# Side-chain replacements in a minibinder against BtrW

The target was the bacterial serine/threonine-protein kinase BtrW.

Target sequence: MKSGENLIVKIKNDIGAIAELREKVGAFCAANKMPLKSVNNVKLAVDEILTNVISYAFKDRDTHEIIVRAGLSQSFLHIEIEDDGWQFNPLRLPEPDIEKPLEERQIGGLGVYLVRKIMDGVEYRRENEKNILIMKKNIAIMQ

Starting binder sequence: DVDREIKEDIRGLIEEMAELAKKGKSRRVVRKWLRKVAKIVRNFWGEDDEDYIEFEEALDEIRYILSQ

Predicted starting complex, target first:
Amino acid sequence: MKSGENLIVKIKNDIGAIAELREKVGAFCAANKMPLKSVNNVKLAVDEILTNVISYAFKDRDTHEIIVRAGLSQSFLHIEIEDDGWQFNPLRLPEPDIEKPLEERQIGGLGVYLVRKIMDGVEYRRENEKNILIMKKNIAIMQ
Amino acid sequence: DVDREIKEDIRGLIEEMAELAKKGKSRRVVRKWLRKVAKIVRNFWGEDDEDYIEFEEALDEIRYILSQ
Repeated sequence: MKSGENLIVKIKNDIGAIAELREKVGAFCAANKMPLKSVNNVKLAVDEILTNVISYAFKDRDTHEIIVRAGLSQSFLHIEIEDDGWQFNPLRLPEPDIEKPLEERQIGGLGVYLVRKIMDGVEYRRENEKNILIMKKNIAIMQ
Repeated sequence: DVDREIKEDIRGLIEEMAELAKKGKSRRVVRKWLRKVAKIVRNFWGEDDEDYIEFEEALDEIRYILSQ
């Protein structure tokens, strides 16, 4: 019997591809008995990161691949998002500053803020001409 | 709790959007934020959430203001 703890999905760098990938991640999490609110929060985090990556990491009109890997080990969910775009760390987008008028805030910054609230760990590295973003979440078994 | 904190933050953001919409300026900015927030509410909280109706009604008010 194969382990159901690993998911690997490749998508094109196309905003239209995000919804299907988000739902596959959600299904993976649900199949591993994550609580519904946790599944929804992870889907939100993945959606926000992919939106930022696709919006900012590609400067040409060529088709590129984004690889999303998810795995569950013990009580931790790990999600890795890899792309071959220009060097772009989505975690550096400025967080929302409620002191500033709405016109001056970056929408992508709200997404990063939400990801940091949802996930227990986020990190970015640039390796071998690839952007690699890693998120992890401690998942509790529902009692 | 993280879920409640996120909802509080979104509630405040919706209030700012409504205030800006009522001023009649920066409508394009309000529409951008409206699209973003509506996606969060619809895709990640769902119709069974007790706060869903509150958020959707607030977003509908903004849509009405923008249609004037």

Every structure and outcome described here is a computational prediction, and none comes from a laboratory measurement.

## Glutamates in place of Ile6 and Leu20

The mutant with glutamates in place of Ile6 and Leu20 scored far below the starting design, which remained the incumbent. In the binder's first helix, Ile6 had rested against the target's Leu114 and Ile118, whereas Glu6 only grazed Lys117. Glu20 kept contact with the target's Leu102 but not Glu103. Putting charges beside greasy side chains was probably costly, though either replacement could have been responsible.

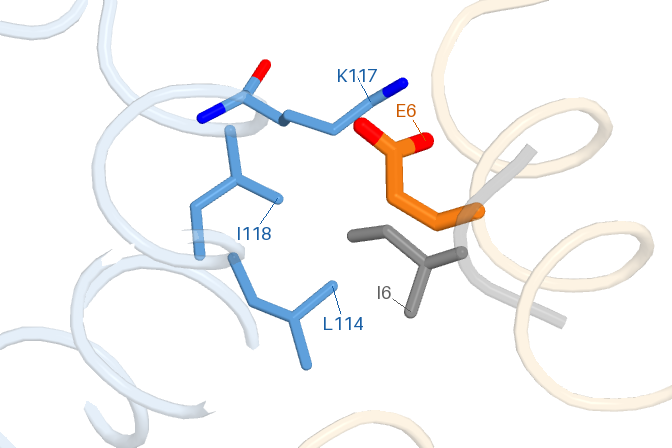
Glutamate in place of Ile6 near the target's Leu114, Lys117 and Ile118, with the old side chain gray, the new one orange and target residues blue. The close-ups each come from a single predicted structure, whose polar contacts are dashed; a bond that most other predictions lack is treated as absent in the text.

## Glutamate in place of Ile6, arginine in place of Lys36

Glutamate in place of Ile6, paired with arginine in place of Lys36, came out far behind in the prediction. Lys36, in the binder's second helix, had formed a salt bridge with the target's Glu48 and touched Ile107 and Leu110. The mutant could not be placed reliably on the target, so its contacts offered no explanation. Suspicion fell on Glu6, shared with the previous mutant, but it was never tested alone.

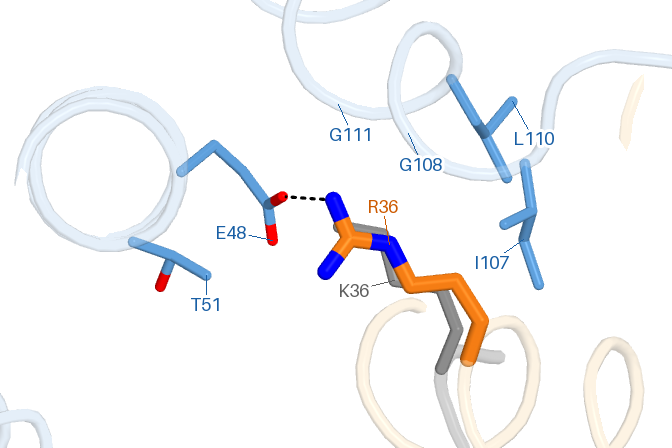
Arginine in place of Lys36, with the target's Glu48, Ile107 and Leu110.

## Tyrosines in place of Leu13 and Phe44

Tyrosines in place of Leu13 and Phe44 were predicted to be advantageous, and this mutant became the incumbent. In the first helix, Leu13 had only brushed the target's Leu102, Arg105 and Leu110, while the longer Tyr13 settled against them, plausibly filling spare room. In the second helix, Tyr44 kept the target's Leu44 but traded Arg22, Lys43 and Asp47 for Lys37. The binder's Ile40 also gained contact with the target's Leu110 and Leu114. The credit belonged to the pair.

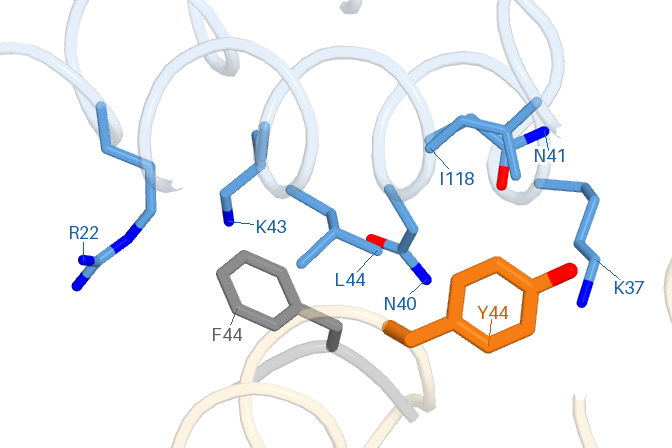
Tyrosine in place of Phe44, with the target's Arg22, Lys37, Lys43 and Leu44.

## Isoleucine in place of Tyr13, leucine in place of Lys36

With isoleucine in place of Tyr13 and leucine in place of Lys36, the design scored far below the incumbent. The shorter Ile13 reached the target's Leu110 but not Leu102 or Arg105. Leu36 lay against the target's Ile107 and Leu110, but had no charge to pair with Glu48. The binder's Trp33 also lost touch with the target's Gln106. Extra hydrophobic contact apparently did not make up for these losses.

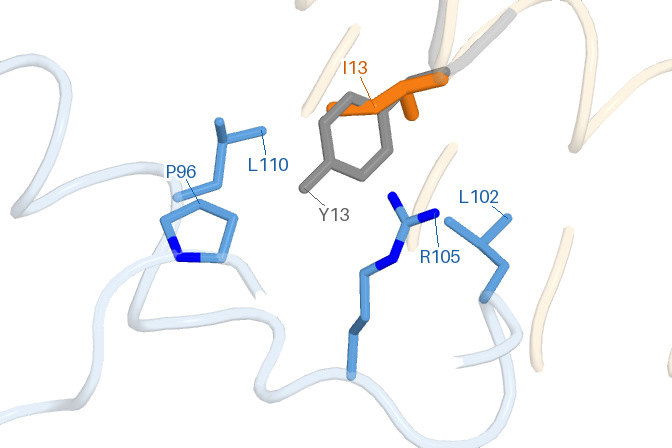
Isoleucine in place of Tyr13, with the target's Leu102, Arg105 and Leu110.

## Glutamate in place of Asp9, leucine in place of Tyr13

Glutamate in place of Asp9 and leucine in place of Tyr13 were together predicted to be damaging. Glu9, in the first helix, still touched the target's Tyr113 but lacked aspartate's hydrogen bond to it. Leu13 again made only glancing contact, and the binder's Trp33 lost a hydrogen bond to the backbone of the target's Leu102. The result fitted a preference for tyrosine at position 13, although Glu9 may have contributed.

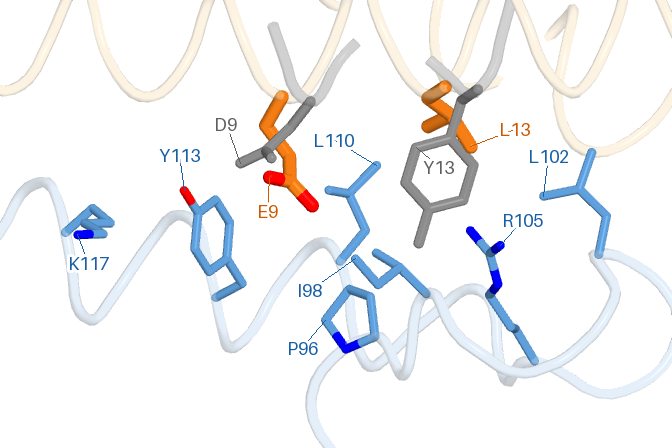
Leucine in place of Tyr13 and glutamate in place of Asp9, with the target's Leu102, Arg105, Leu110 and Tyr113.

## Aspartate in place of Glu16

Aspartate in place of Glu16 was predicted to be tolerated, with no gain to unseat the incumbent. Both acids formed a salt bridge from the first helix to the target's Arg105. Arginine is long and flexible, which may have let it meet the shorter partner.

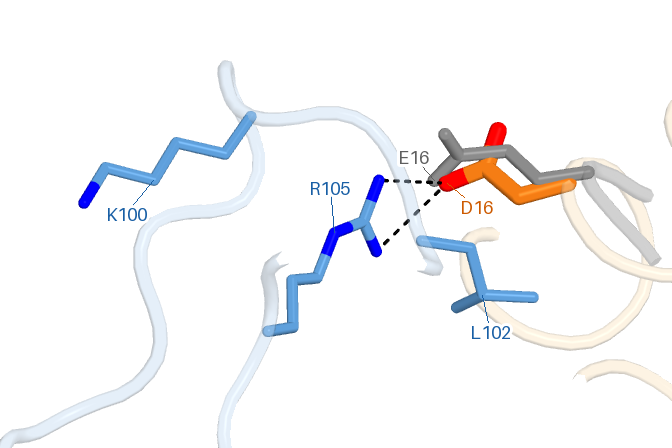
Aspartate in place of Glu16, with the target's Lys100, Leu102 and Arg105.

## Tryptophan in place of Tyr13, arginine in place of Lys32

A mutant carrying tryptophan in place of Tyr13 and arginine in place of Lys32 came out far behind. Arg32, in the second helix, made fuller contact with the target's Ile107 than lysine had. Trp13, however, kept Leu110 while losing Leu102 and Arg105, and the binder's Trp33 lost both its backbone hydrogen bond to the target's Leu102 and its contact with Gln106. The larger ring may have fitted poorly and unsettled Trp33.

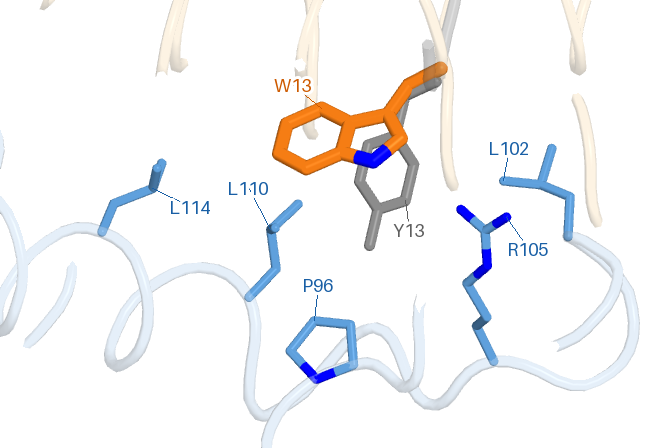
Tryptophan in place of Tyr13, with the target's Leu102, Arg105 and Leu110.

## Glutamate in place of Tyr44

Glutamate in place of Tyr44 scored level with the incumbent, so tyrosine stayed. The ring had leaned on the target's Lys37 and Leu44. Glutamate held on to that leucine and formed a salt bridge with the lysine, suggesting that a charge pair could stand in for aromatic packing here.

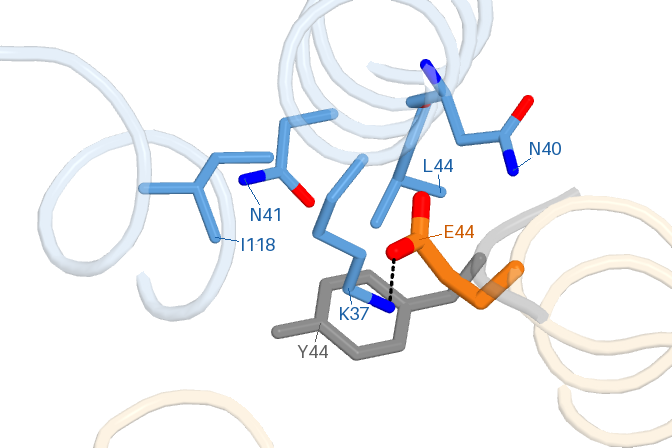
Glutamate in place of Tyr44, with the target's Lys37 and Leu44.

## Serine in place of Leu20, glutamate in place of Gly46

Serine in place of Leu20, together with glutamate in place of Gly46, scored above the incumbent and succeeded it. Ser20 gave up leucine's contacts with the target's Leu102 and Glu103, though the binder's Glu16 and Val29 picked up contact with Leu102. In the loop after the second helix, Gly46 had scarcely reached the target's Asn40. Glu46 hydrogen-bonded to it and lay against the target's Leu36. That added reach offered a plausible explanation, but neither replacement was tried separately.

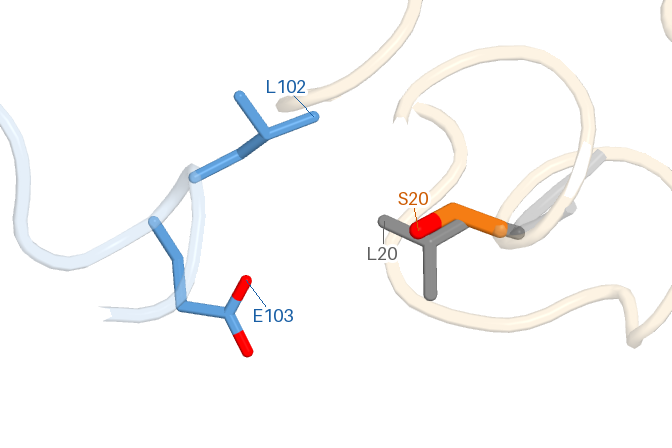
Serine in place of Leu20, with the target's Leu102 and Glu103.

## Isoleucine in place of Asn43

Isoleucine in place of Asn43 came out ahead in the prediction and was carried forward. Near the end of the second helix, asparagine had touched only the target's Leu44. Isoleucine also met Arg22, Lys43 and Asp47, the target residues that the binder's Phe44 had once covered. Charged side chains have carbon stems, and a branched hydrophobic residue probably nestled well among them. This time the gain belonged to a single replacement.

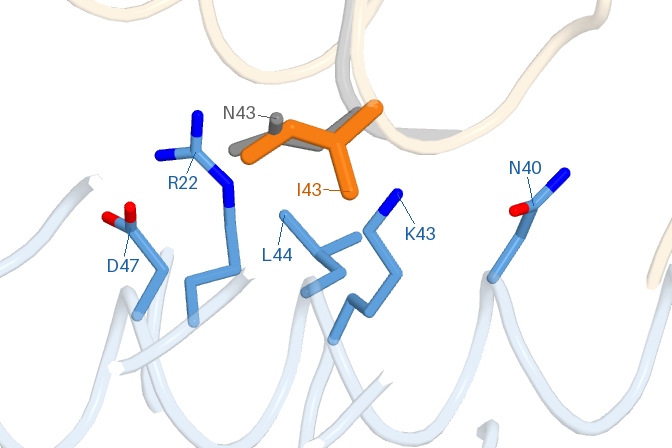
Isoleucine in place of Asn43, with the target's Arg22, Lys43, Leu44 and Asp47.

## Aspartate in place of Ser26, asparagine in place of Val29

Aspartate in place of Ser26 and asparagine in place of Val29 were predicted to be tolerated, but were not kept. Ser26, in the loop between the first two helices, had hydrogen-bonded to the target's Glu103, and Asp26 instead brought a like charge close to it. Asn29 retained the target's Glu103 but lost Leu102. Both changes looked unfavorable, so the contacts did not explain the unchanged outcome.

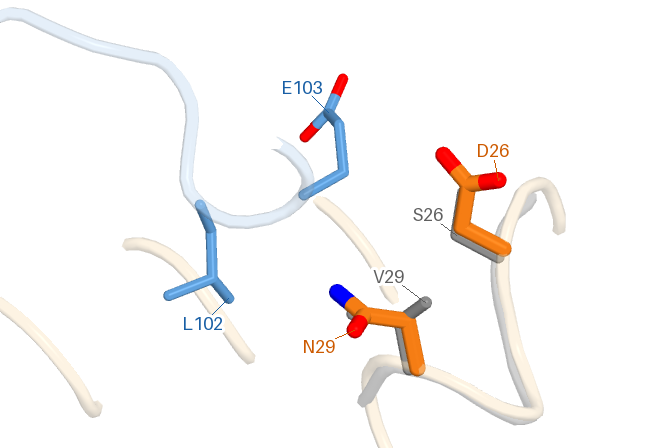
Asparagine in place of Val29 and aspartate in place of Ser26, with the target's Leu102 and Glu103.

## Serine in place of Gly12, asparagine in place of Asp51

The prediction barely moved with serine in place of Gly12 and asparagine in place of Asp51, and the incumbent stood. These positions, in the first and third helices, had no lasting contact with the target before or after. The binder's Glu46 did rearrange, leaving the target's Leu36, forming a salt bridge with Lys43 and approaching the like-charged Glu23, to no clear net effect.

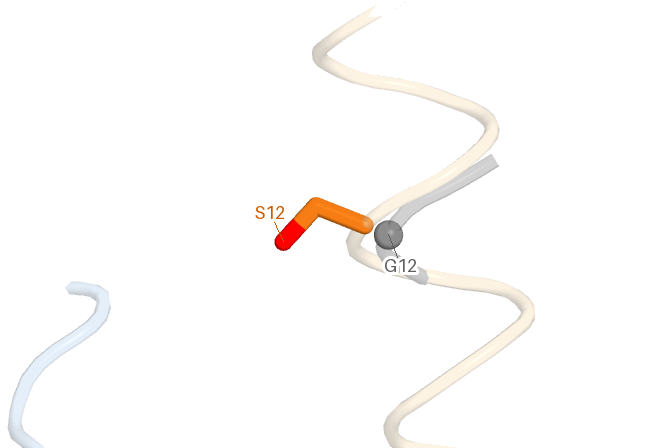
Serine in place of Gly12, with no target residue near enough to be drawn.

## Arginine in place of Ile40

Arginine in place of Ile40 was predicted to be severely damaging. From the second helix, isoleucine had sat against the target's Leu44, Leu110 and Leu114. Arginine kept these neighbors and even added a salt bridge with Glu48. However, the binder's Ile6 lost the target's Leu114, and its Asp9 came away from Tyr113. A long, charged side chain amid leucines probably disturbed the seating of the first helix, costing more than the salt bridge returned.

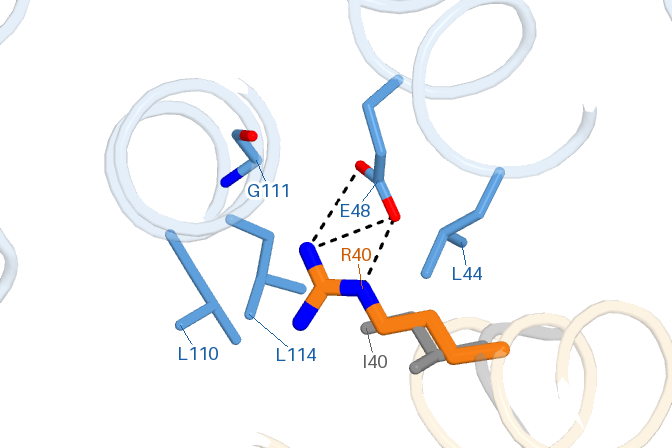
Arginine in place of Ile40, with the target's Leu44, Glu48, Leu110 and Leu114.

## Glutamine in place of Ile43

Glutamine in place of Ile43 scored below the incumbent. It kept the target's Leu44 and Asp47, adding a hydrogen bond to the latter, but let go of Arg22 and Lys43. The binder's Ile40 also lost the target's Leu44. With both asparagine and glutamine trailing isoleucine, broad nonpolar contact seemed to matter more here than a hydrogen bond.

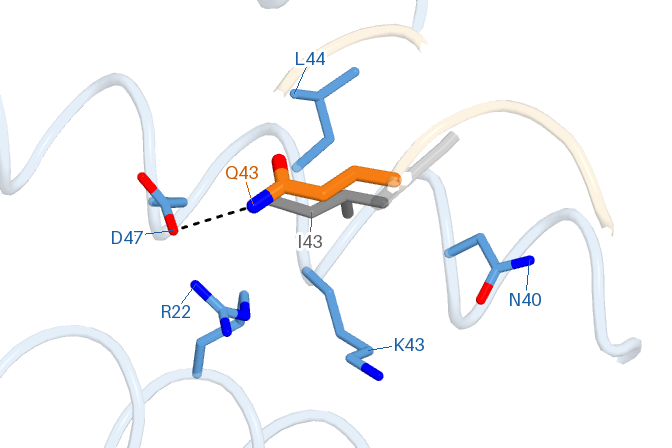
Glutamine in place of Ile43, with the target's Arg22, Lys43, Leu44 and Asp47.

## Asparagine in place of Asp9, alanine in place of Lys39

The mutant with asparagine in place of Asp9 and alanine in place of Lys39 came out behind. Asn9 stayed against the target's Tyr113 without hydrogen-bonding to it. In the second helix, Lys39 had made a salt bridge with the target's Asp47 and a hydrogen bond with Thr51, while the small alanine reached nothing consistently. Both replacements removed polar links, and either could account for the drop.

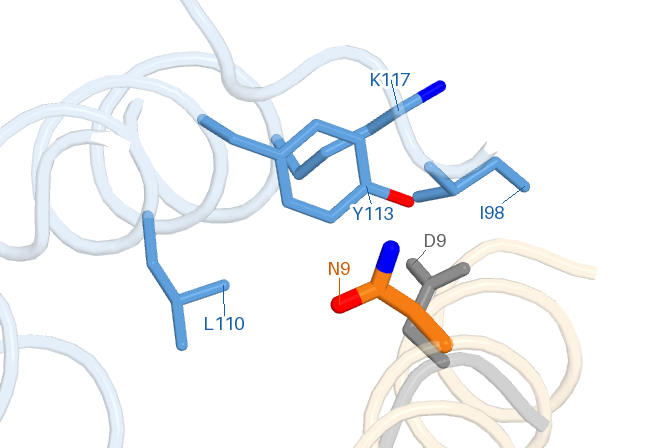
Asparagine in place of Asp9, with the target's Tyr113 and Lys117.

## Methionine in place of Ile6, arginine in place of Lys39

Methionine in place of Ile6 and arginine in place of Lys39 scored on a par with the incumbent, which was retained. Met6 preserved isoleucine's contacts with the target's Leu114 and Lys117. Arg39 kept the salt bridge with the target's Asp47, though it lost the hydrogen bond to Thr51 and came near the like-charged Arg22. Keeping one position hydrophobic and the other positive appeared to be enough.

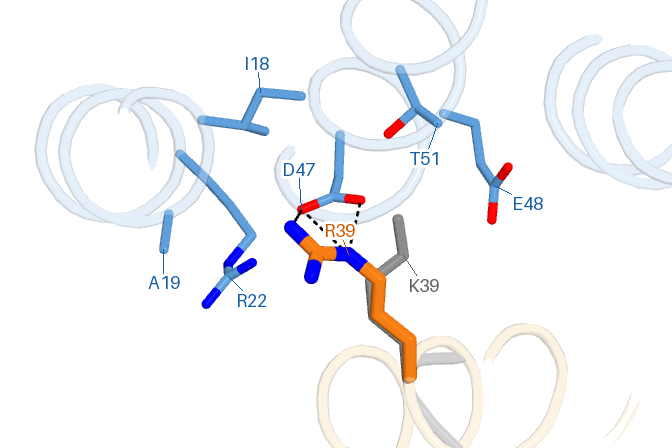
Arginine in place of Lys39, with the target's Arg22, Asp47 and Thr51.

## Asparagine in place of Asp3, tryptophan in place of Tyr13

Asparagine in place of Asp3, combined with tryptophan in place of Tyr13, was predicted to be damaging. At the start of the first helix, the neutral Asn3 touched the target's Lys37 but could not keep the salt bridge. Trp13 left the target's Leu102 and Arg105, lying instead against Leu110, Tyr113 and Leu114. The binder's Trp33 again lost its links to the target's Leu102 backbone and Gln106. That repetition implicated tryptophan, without clearing Asn3.

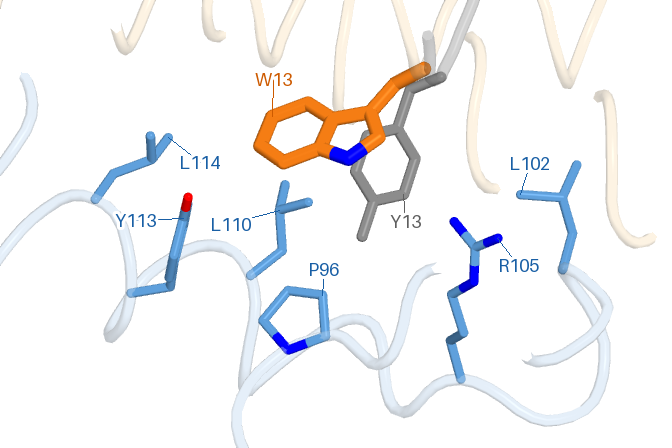
Tryptophan in place of Tyr13, with the target's Leu102, Arg105, Leu110, Tyr113 and Leu114.

## The best design

The best design was the mutant that introduced Ile43, which also carried Tyr13, Ser20, Tyr44 and Glu46 from earlier incumbents. It scored far above the starting design, and its interface was predicted with confidence.

Final binder sequence: DVDREIKEDIRGYIEEMAESAKKGKSRRVVRKWLRKVAKIVRIYWEEDDEDYIEFEEALDEIRYILSQ

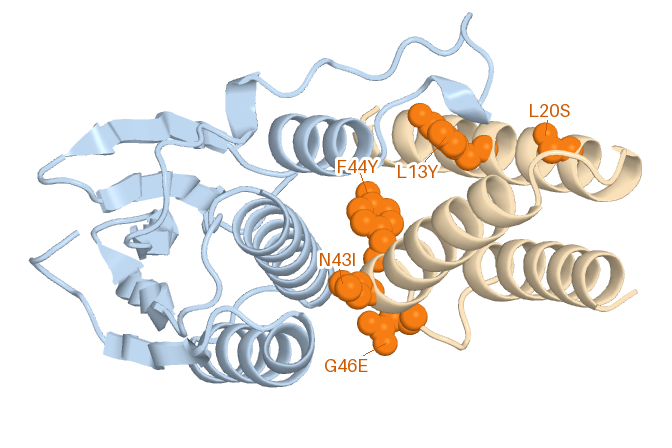
The whole final complex, with the target pale blue, the binder pale orange and side chains that differ from the start as orange spheres.

## What BtrW wants from a binder

The predictions favored nonpolar cover for the target's Leu44, Leu102, Leu110 and Leu114. Single replacements gave the clearest evidence: isoleucine beat arginine at binder position 40, and beat both amides at position 43. Position 6 accepted isoleucine or methionine. Tyrosine appeared the best fit at position 13, spanning the target's Leu102, Arg105 and Leu110, although its rivals always came with a second replacement. The binder's Trp33, never replaced, made broad contact with the same region.

Around this core, the favored designs matched the target's charges and polar groups. The binder's Asp3, Glu5 and an acid at position 16 faced the target's Lys37, Lys117 and Arg105, respectively. Its Lys36 met the target's Glu48, and lysine or arginine at position 39 met Asp47. The binder's Asp9 and Glu46 hydrogen-bonded to the target's Tyr113 and Asn40. Binder positions 12, 26, 29, 44 and 51 appeared more forgiving.

The predictions argued against arginine at binder position 40 and polar amides at 43. More tentatively, they disfavored glutamate at 6, aliphatic residues or tryptophan at 13, and stripping the charges from 3, 9, 36 or 39. A new salt bridge or hydrogen bond did not improve predicted binding when it came at the expense of hydrophobic packing.